Student: The target is a flavodoxin family protein from Muribaculaceae: MITIIYTHPDPSSFNHAILSAITDMLTGRGDDYQVIDLYADGFSPIMTRDTLADDRSGHTDDPLVKRYIKMLQRTDRAIYIFPIWWGMMPAMLKGFIDRTFIKGFVYDTTDNGDIMPLLSVERTLIVTTSEGLSVDFAPFVSGYFAPMILQPAGFNGCRWINCDETDTGSPDMRRDFIGRVLQQI

The starting design is a 90-residue minibinder: GLGGPYSAKVIRDSAKKDLSSLQEEFQDQKDAGLQYKDVKVLLAEVDAVIDMLEYLQKFADAKEYQILNDVKKEVQVLQAEVQAALDALS

Modelled complex:
Amino acid sequence: MITIIYTHPDPSSFNHAILSAITDMLTGRGDDYQVIDLYADGFSPIMTRDTLADDRSGHTDDPLVKRYIKMLQRTDRAIYIFPIWWGMMPAMLKGFIDRTFIKGFVYDTTDNGDIMPLLSVERTLIVTTSEGLSVDFAPFVSGYFAPMILQPAGFNGCRWINCDETDTGSPDMRRDFIGRVLQQI
Amino acid sequence: GLGGPYSAKVIRDSAKKDLSSLQEEFQDQKDAGLQYKDVKVLLAEVDAVIDMLEYLQKFADAKEYQILNDVKKEVQVLQAEVQAALDALS
């Protein structure tokens, strides 16, 4: 299953245009896919005392978190779409990780205490947008997000593509970026 | 040592996956015709992996250090190739 994890609050945004282009192409090819739209689902990124206790016991009562975990467990290709805010992911996406990466469902530990993956995602595309330049954000994406968060859970084959300078970019620049993203799908 | 869930073996395995993906990306760029801007971003990604490994090596014991060093040397081969490609485009 192809799973798109989409993080943006504004349906008129460039991030939404990227999502729409991807889903249009997948639909046109007859590919099955599913979308986790965190903002549209009303997902809460907050770890409370109760949700932390549930996570520690390998449990959740939240039906939305249960649904997301089942979706991730079916996934063999993942596509993350989010804006880079303050050099990293939005709080909403971090909250998705905090609340869905539950031991026994997404990762486990070996007898020695090492993290081990439970997901088997073969390819992971990380699609981001920024007002800044890609070179400034490689330390976050390639130095931490992919190797320390995604791959230890089993999001393998990580590739990253970022659209630079979205605040001053032309419609042609945006169209060309979408074309480059679609070539990675 | 590097105790906890991110042992040297976990980090090595993750870095090897990053290396494989970055090698594939570099090959795709060569097949499409190298562009300076794209090679520069790829170099920044390769550098980020090396920087992560070197940072963690500061806290590694001798066995952990060697595990991280072995994968770092593999990533450094790619770094040299990408740097040479960037220099040729300058």

How does it sit?

Tutor: All structures and binding changes here are computed predictions, not observations. The binder's opening loop lies against the target's Asp114, Ile115 and Met148. Its first helix runs past the target's Pro147 and Gln151 to Arg159, while its second covers the target's Ser134, Val135, Ser142 and Trp160.

Student: Should I prioritize Y6V/D18N when choosing binders to make?

Tutor: Not particularly; predicted binding is about unchanged. The binder's Tyr6 rests on the target's Ile115, Met148 and Pro152, whereas the smaller valine hardly reaches the surface, and the loop loses contacts with Ile115. Asn18 keeps aspartate's hydrogen bond to the target's Gln151 and adds one to the Ser142 backbone. Losses and gains may cancel.

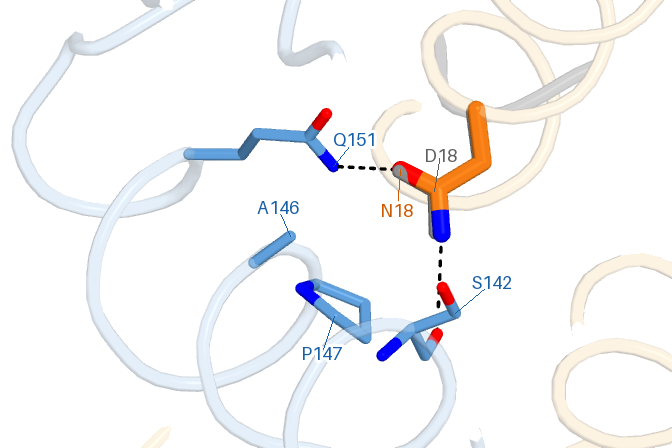
D18N beside the target's Ser142, Pro147 and Gln151, with the old side chain gray, the new one orange and target residues blue. These views use one predicted model apiece and draw its polar contacts as dashes; the text goes by what most predictions agree on, which may be fewer bonds.

Student: Is binding lost with D28N/E45R?

Tutor: Yes, predicted binding declines sharply. Neutral Asn28 gives up aspartate's salt bridge to the target's Arg159. Arg45 keeps glutamate's contacts with the target's Ser142 and Trp160 but reverses the charge. Both edits remove negative charge near an arginine-bearing surface, so either could be responsible.

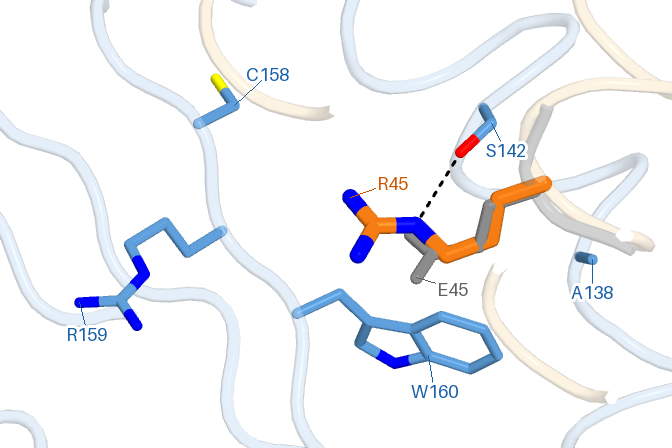
E45R with the target's Ser142, Arg159 and Trp160.

Student: Evaluate the effect of S7M/E24Q on affinity.

Tutor: Predicted affinity decreases greatly. Methionine cannot supply Ser7's hydrogen bond to the target's Asp114, and the loop's bonds to the target's Ile115 and Met148 backbones disappear too. On the first helix, uncharged Gln24 loses glutamate's salt bridges to the target's Arg123 and Arg159. This trial cannot separate the two effects.

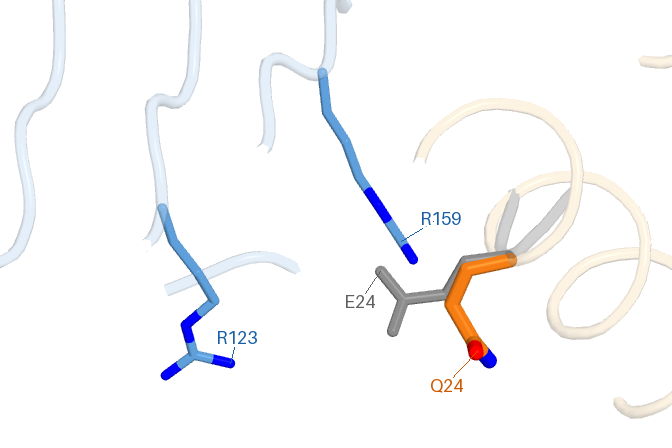
E24Q with the target's Arg123 and Arg159.

Student: Y6P: good idea or bad idea for binding?

Tutor: Neither, really; modelled binding holds steady. Proline only grazes the patch that tyrosine covers, and the neighbouring Pro5 loses its hold on the target's Ile115. However, the binder's Val10 now meets the target's Pro152, and its Leu56 meets Met148, which may compensate.

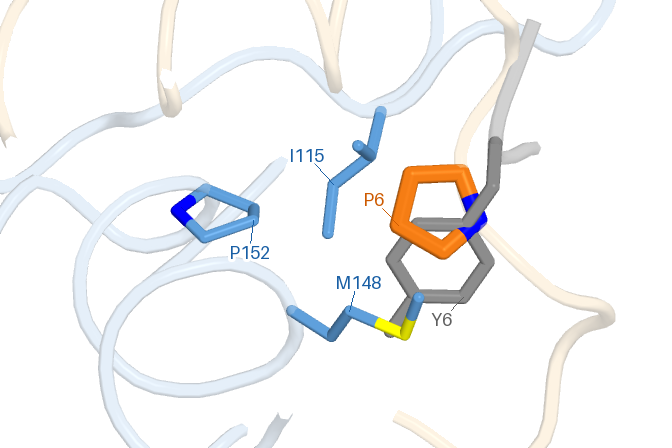
Y6P with the target's Ile115, Met148 and Pro152.

Student: Assume E45A is introduced. Is binding predicted to drop?

Tutor: Yes, it is predicted to drop. Glu45, on the second helix, hydrogen-bonds to the target's Ser142 and lies against Trp160. Alanine is too short for either role, which probably explains the loss. The binder's Lys37 also comes near the like-charged Arg180 of the target.

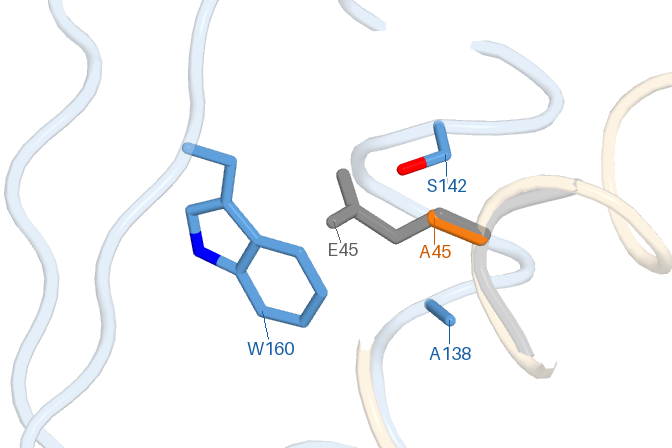
E45A with the target's Ala138, Ser142 and Trp160.

Student: Describe the change in predicted affinity from S21N.

Tutor: Predicted affinity rises, making this the best design so far. Ser21, on the first helix, hydrogen-bonds to the backbone of the target's Cys158. The longer asparagine instead bonds to Gln151 and nestles against Gly157 and Cys158. The binder's Ser14 and Lys17 also gain contacts with Gln151, so a better fit around that target residue is a plausible cause. We carry Asn21 forward.

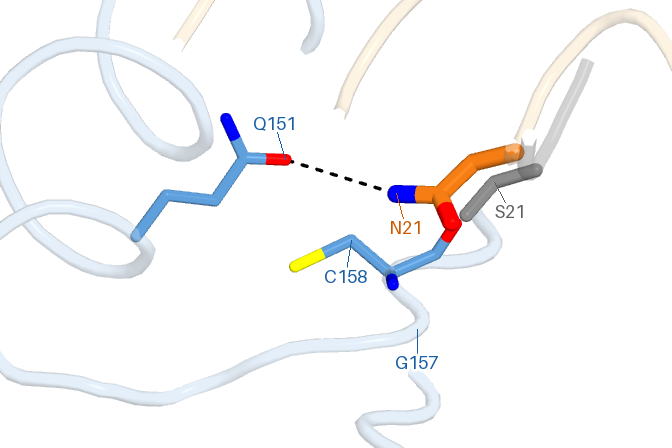
S21N with the target's Gln151, Gly157 and Cys158.

Student: Does E25W/V41Y deserve priority?

Tutor: No, predicted binding falls. Trp25 keeps glutamate's contact with the target's Arg159 and reaches Gln184. Val41 touches the target's Ser134, while tyrosine extends to Val135 and hydrogen-bonds to Asp164. The binder's Tyr6 slips off the target's Pro152, but contacts mostly grow, so they don't explain the decline.

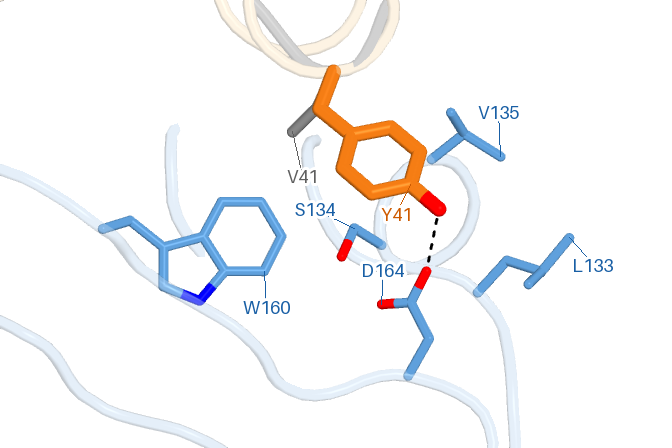
V41Y with the target's Ser134, Val135 and Asp164.

Student: Do we lose binding with A44V?

Tutor: Yes, the predicted loss is large. Ala44, on the second helix, sits against the target's Val135. Valine keeps that contact and adds Ala138. My inference is that the helices approach too closely here to accommodate a branched side chain comfortably.

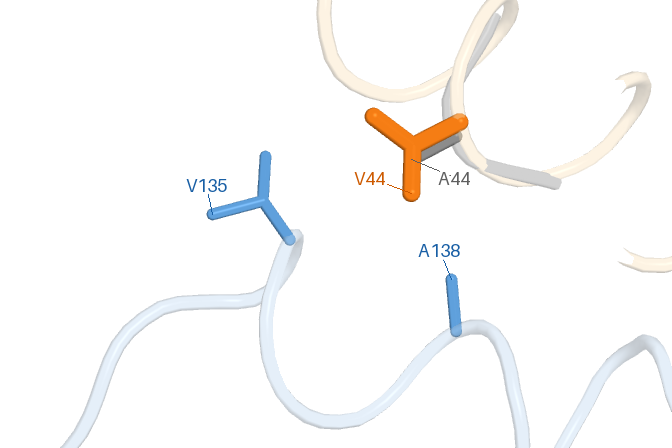
A44V with the target's Val135 and Ala138.

Student: What does S7R do to affinity?

Tutor: Computed affinity decreases. Arginine might seem a natural partner for the target's Asp114, but it makes only faint contact, and serine's hydrogen bond is lost. Methionine misses that bond too, suggesting that this loop position suits a short hydrogen-bonding side chain.

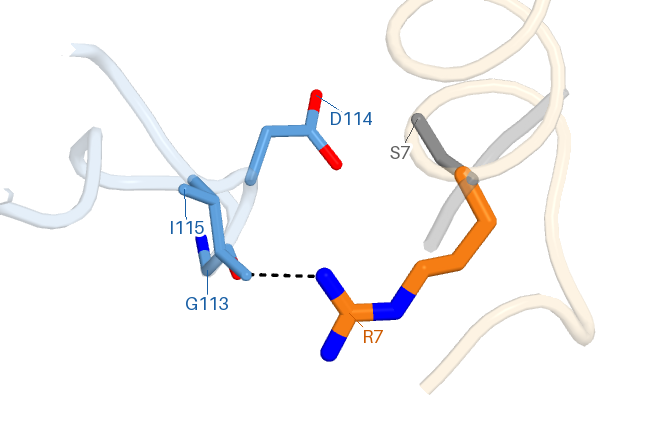
S7R with the target's Gly113, Asp114 and Ile115.

Student: Is E25Q a good or bad idea?

Tutor: Neither; predicted binding stays about level. In the best design so far, the binder's Glu25 leans on the target's Arg159 without the salt bridge it makes in the starting design. Similarly shaped glutamine does the same, so the charge seems dispensable.

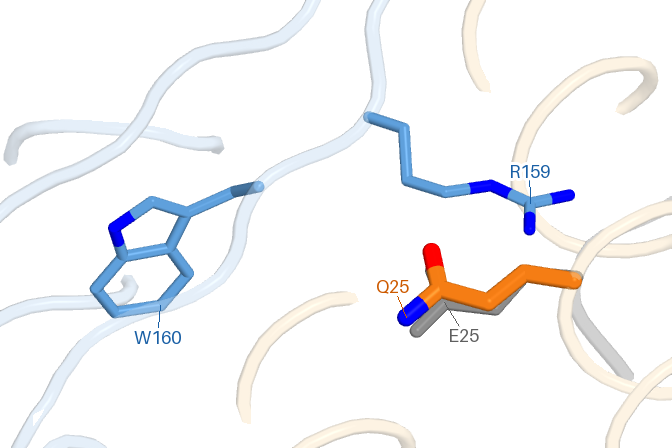
E25Q with the target's Arg159 and Trp160.

Student: Suppose we introduce D18S/L56F. Is binding expected to drop?

Tutor: No, it is predicted to rise, and this becomes the best design so far. Ser18 keeps aspartate's hydrogen bond to the target's Gln151 with a smaller, neutral group, although the binder's Asn21 loses its own bond there. On the second helix, Leu56 has no lasting target contact, whereas phenylalanine reaches the target's nonpolar Met148. Either edit could account for the gain, and both go forward.

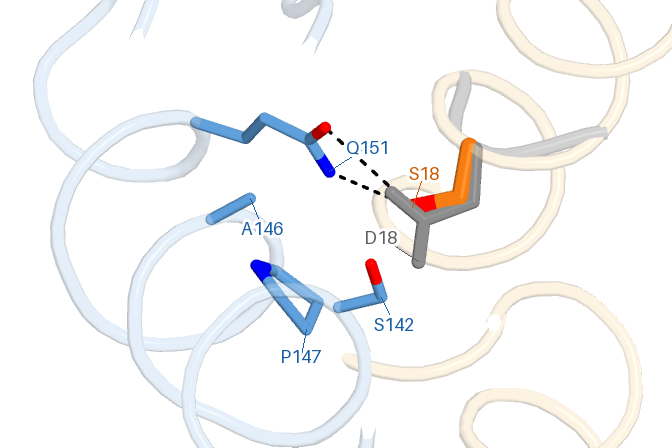
D18S with the target's Ser142, Pro147 and Gln151.

Student: How does predicted affinity change with E25W/F56Y?

Tutor: It holds roughly steady in the predictions. Trp25 again adds the target's Gln184 to its Arg159 contact, and Tyr56 rests on the target's Met148 as phenylalanine does. The binder's Pro5 loses its backbone bond to the target's Ile115. Trp25 appears tolerated, which casts suspicion on Tyr41 in the earlier pairing without proving it responsible.

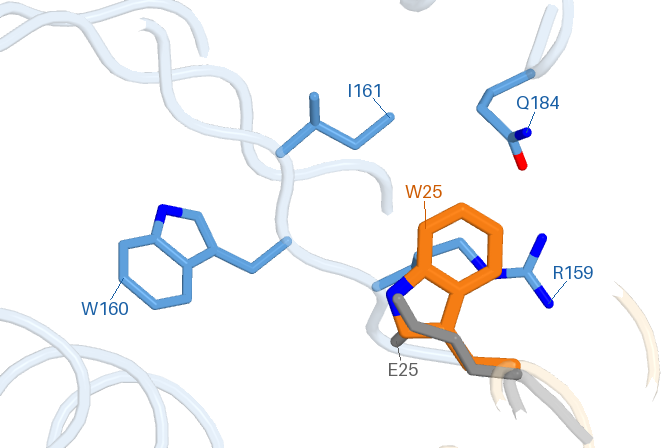
E25W with the target's Arg159, Trp160 and Gln184.

Student: Should A44M/A48L be a priority?

Tutor: No, predicted binding falls steeply. Met44 only brushes the target's Val135, where alanine sits snugly. Position 48 moves from alanine's contact with the target's Ser142 to leucine's with Ala138 and Pro139, and the binder's Glu45 comes off the target's Trp160. The added bulk may dislodge the second helix, consistent with the Val44 result.

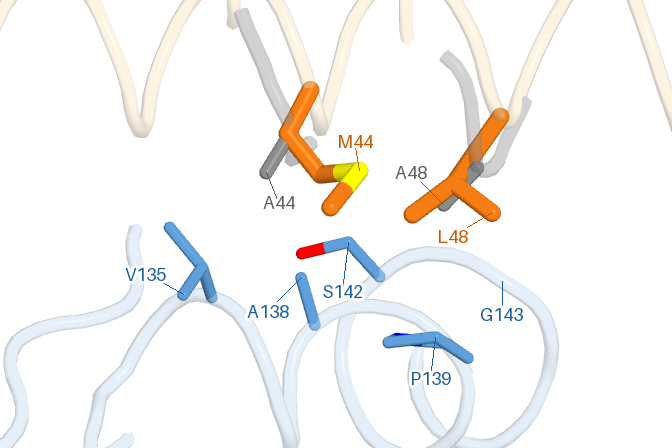
A44M/A48L with the target's Val135, Ala138, Pro139 and Ser142.

Student: Does E24R cost any binding?

Tutor: No, predicted binding is essentially preserved. In the best design so far, Glu24 hardly engages the target's Arg159, so there is little to lose. Arg24 sits near the like-charged Arg123 and Arg159, but it also lies along Arg123 and hydrogen-bonds to the target's Gly157 backbone. The binder's Glu25 regains its salt bridge to Arg159, perhaps helping offset the repulsion.

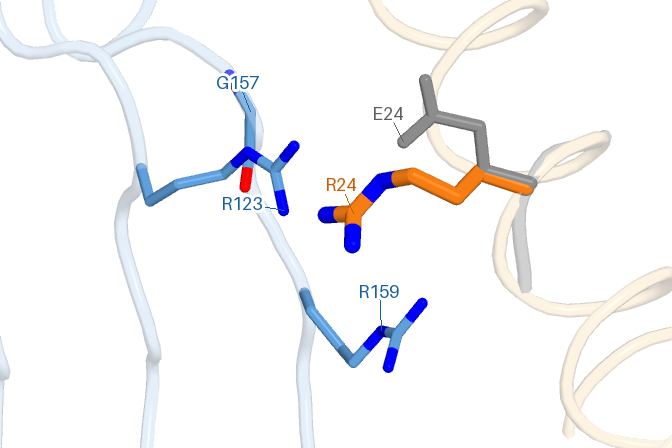
E24R with the target's Arg123, Gly157 and Arg159.

Student: Evaluate P5M/A48L for affinity.

Tutor: Modelled affinity decreases sharply. Met5 preserves proline's backbone hydrogen bond and contact with the target's Ile115. Leu48 again shifts from the target's Ser142 to Ala138 and Pro139, while the binder's Ala44 leaves Val135 and its Glu45 leaves Trp160. That recurring disturbance points to leucine, though it is never tried alone.

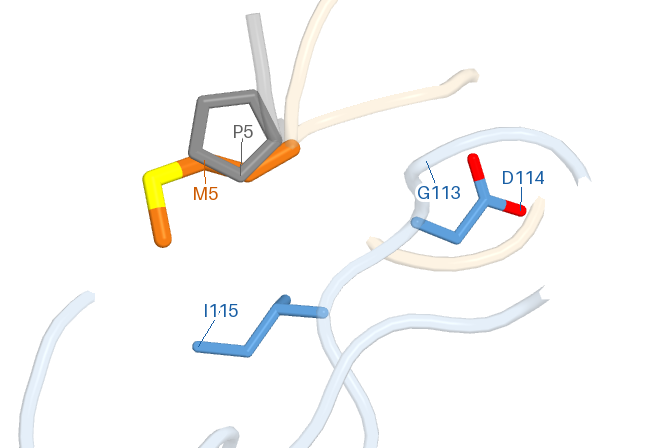
P5M with the target's Gly113, Asp114 and Ile115.

Student: Which design is best overall?

Tutor: The one carrying D18S/S21N/L56F, predicted to bind far better than the start, with a confidently modelled interface: GLGGPYSAKVIRDSAKKSLSNLQEEFQDQKDAGLQYKDVKVLLAEVDAVIDMLEYFQKFADAKEYQILNDVKKEVQVLQAEVQAALDALS

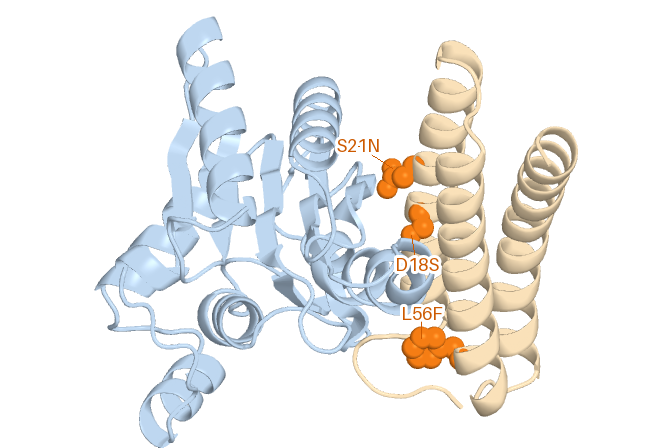
The final complex, with the target pale blue, the binder pale orange and side chains that differ from the start as orange spheres.

Student: So what does this target want from a binder?

Tutor: The predictions favor a close-fitting second helix, with small Ala44 against the target's Val135, probably small Ala48 against Ser142, and Glu45 reaching Ser142 and Trp160. On the first helix they favor Asn21 beside the target's Gly157 and Cys158, with polar Ser14 and Ser18 bonding to Gln151. Ser18 is favored together with aromatic Phe56, which joins Met52 on the target's Met148.

In the loop, the predictions favor short, polar Ser7 for the target's Asp114. The binder's Asp28 and Asp38 pair with the target's Arg159 and Arg180, though neither is tested alone. Binder positions 6, 24 and 25 appear more forgiving. The changes to avoid, on these predictions, are bulk at 44 and probably at 48 and 41, long side chains at 7, and shortening Glu45.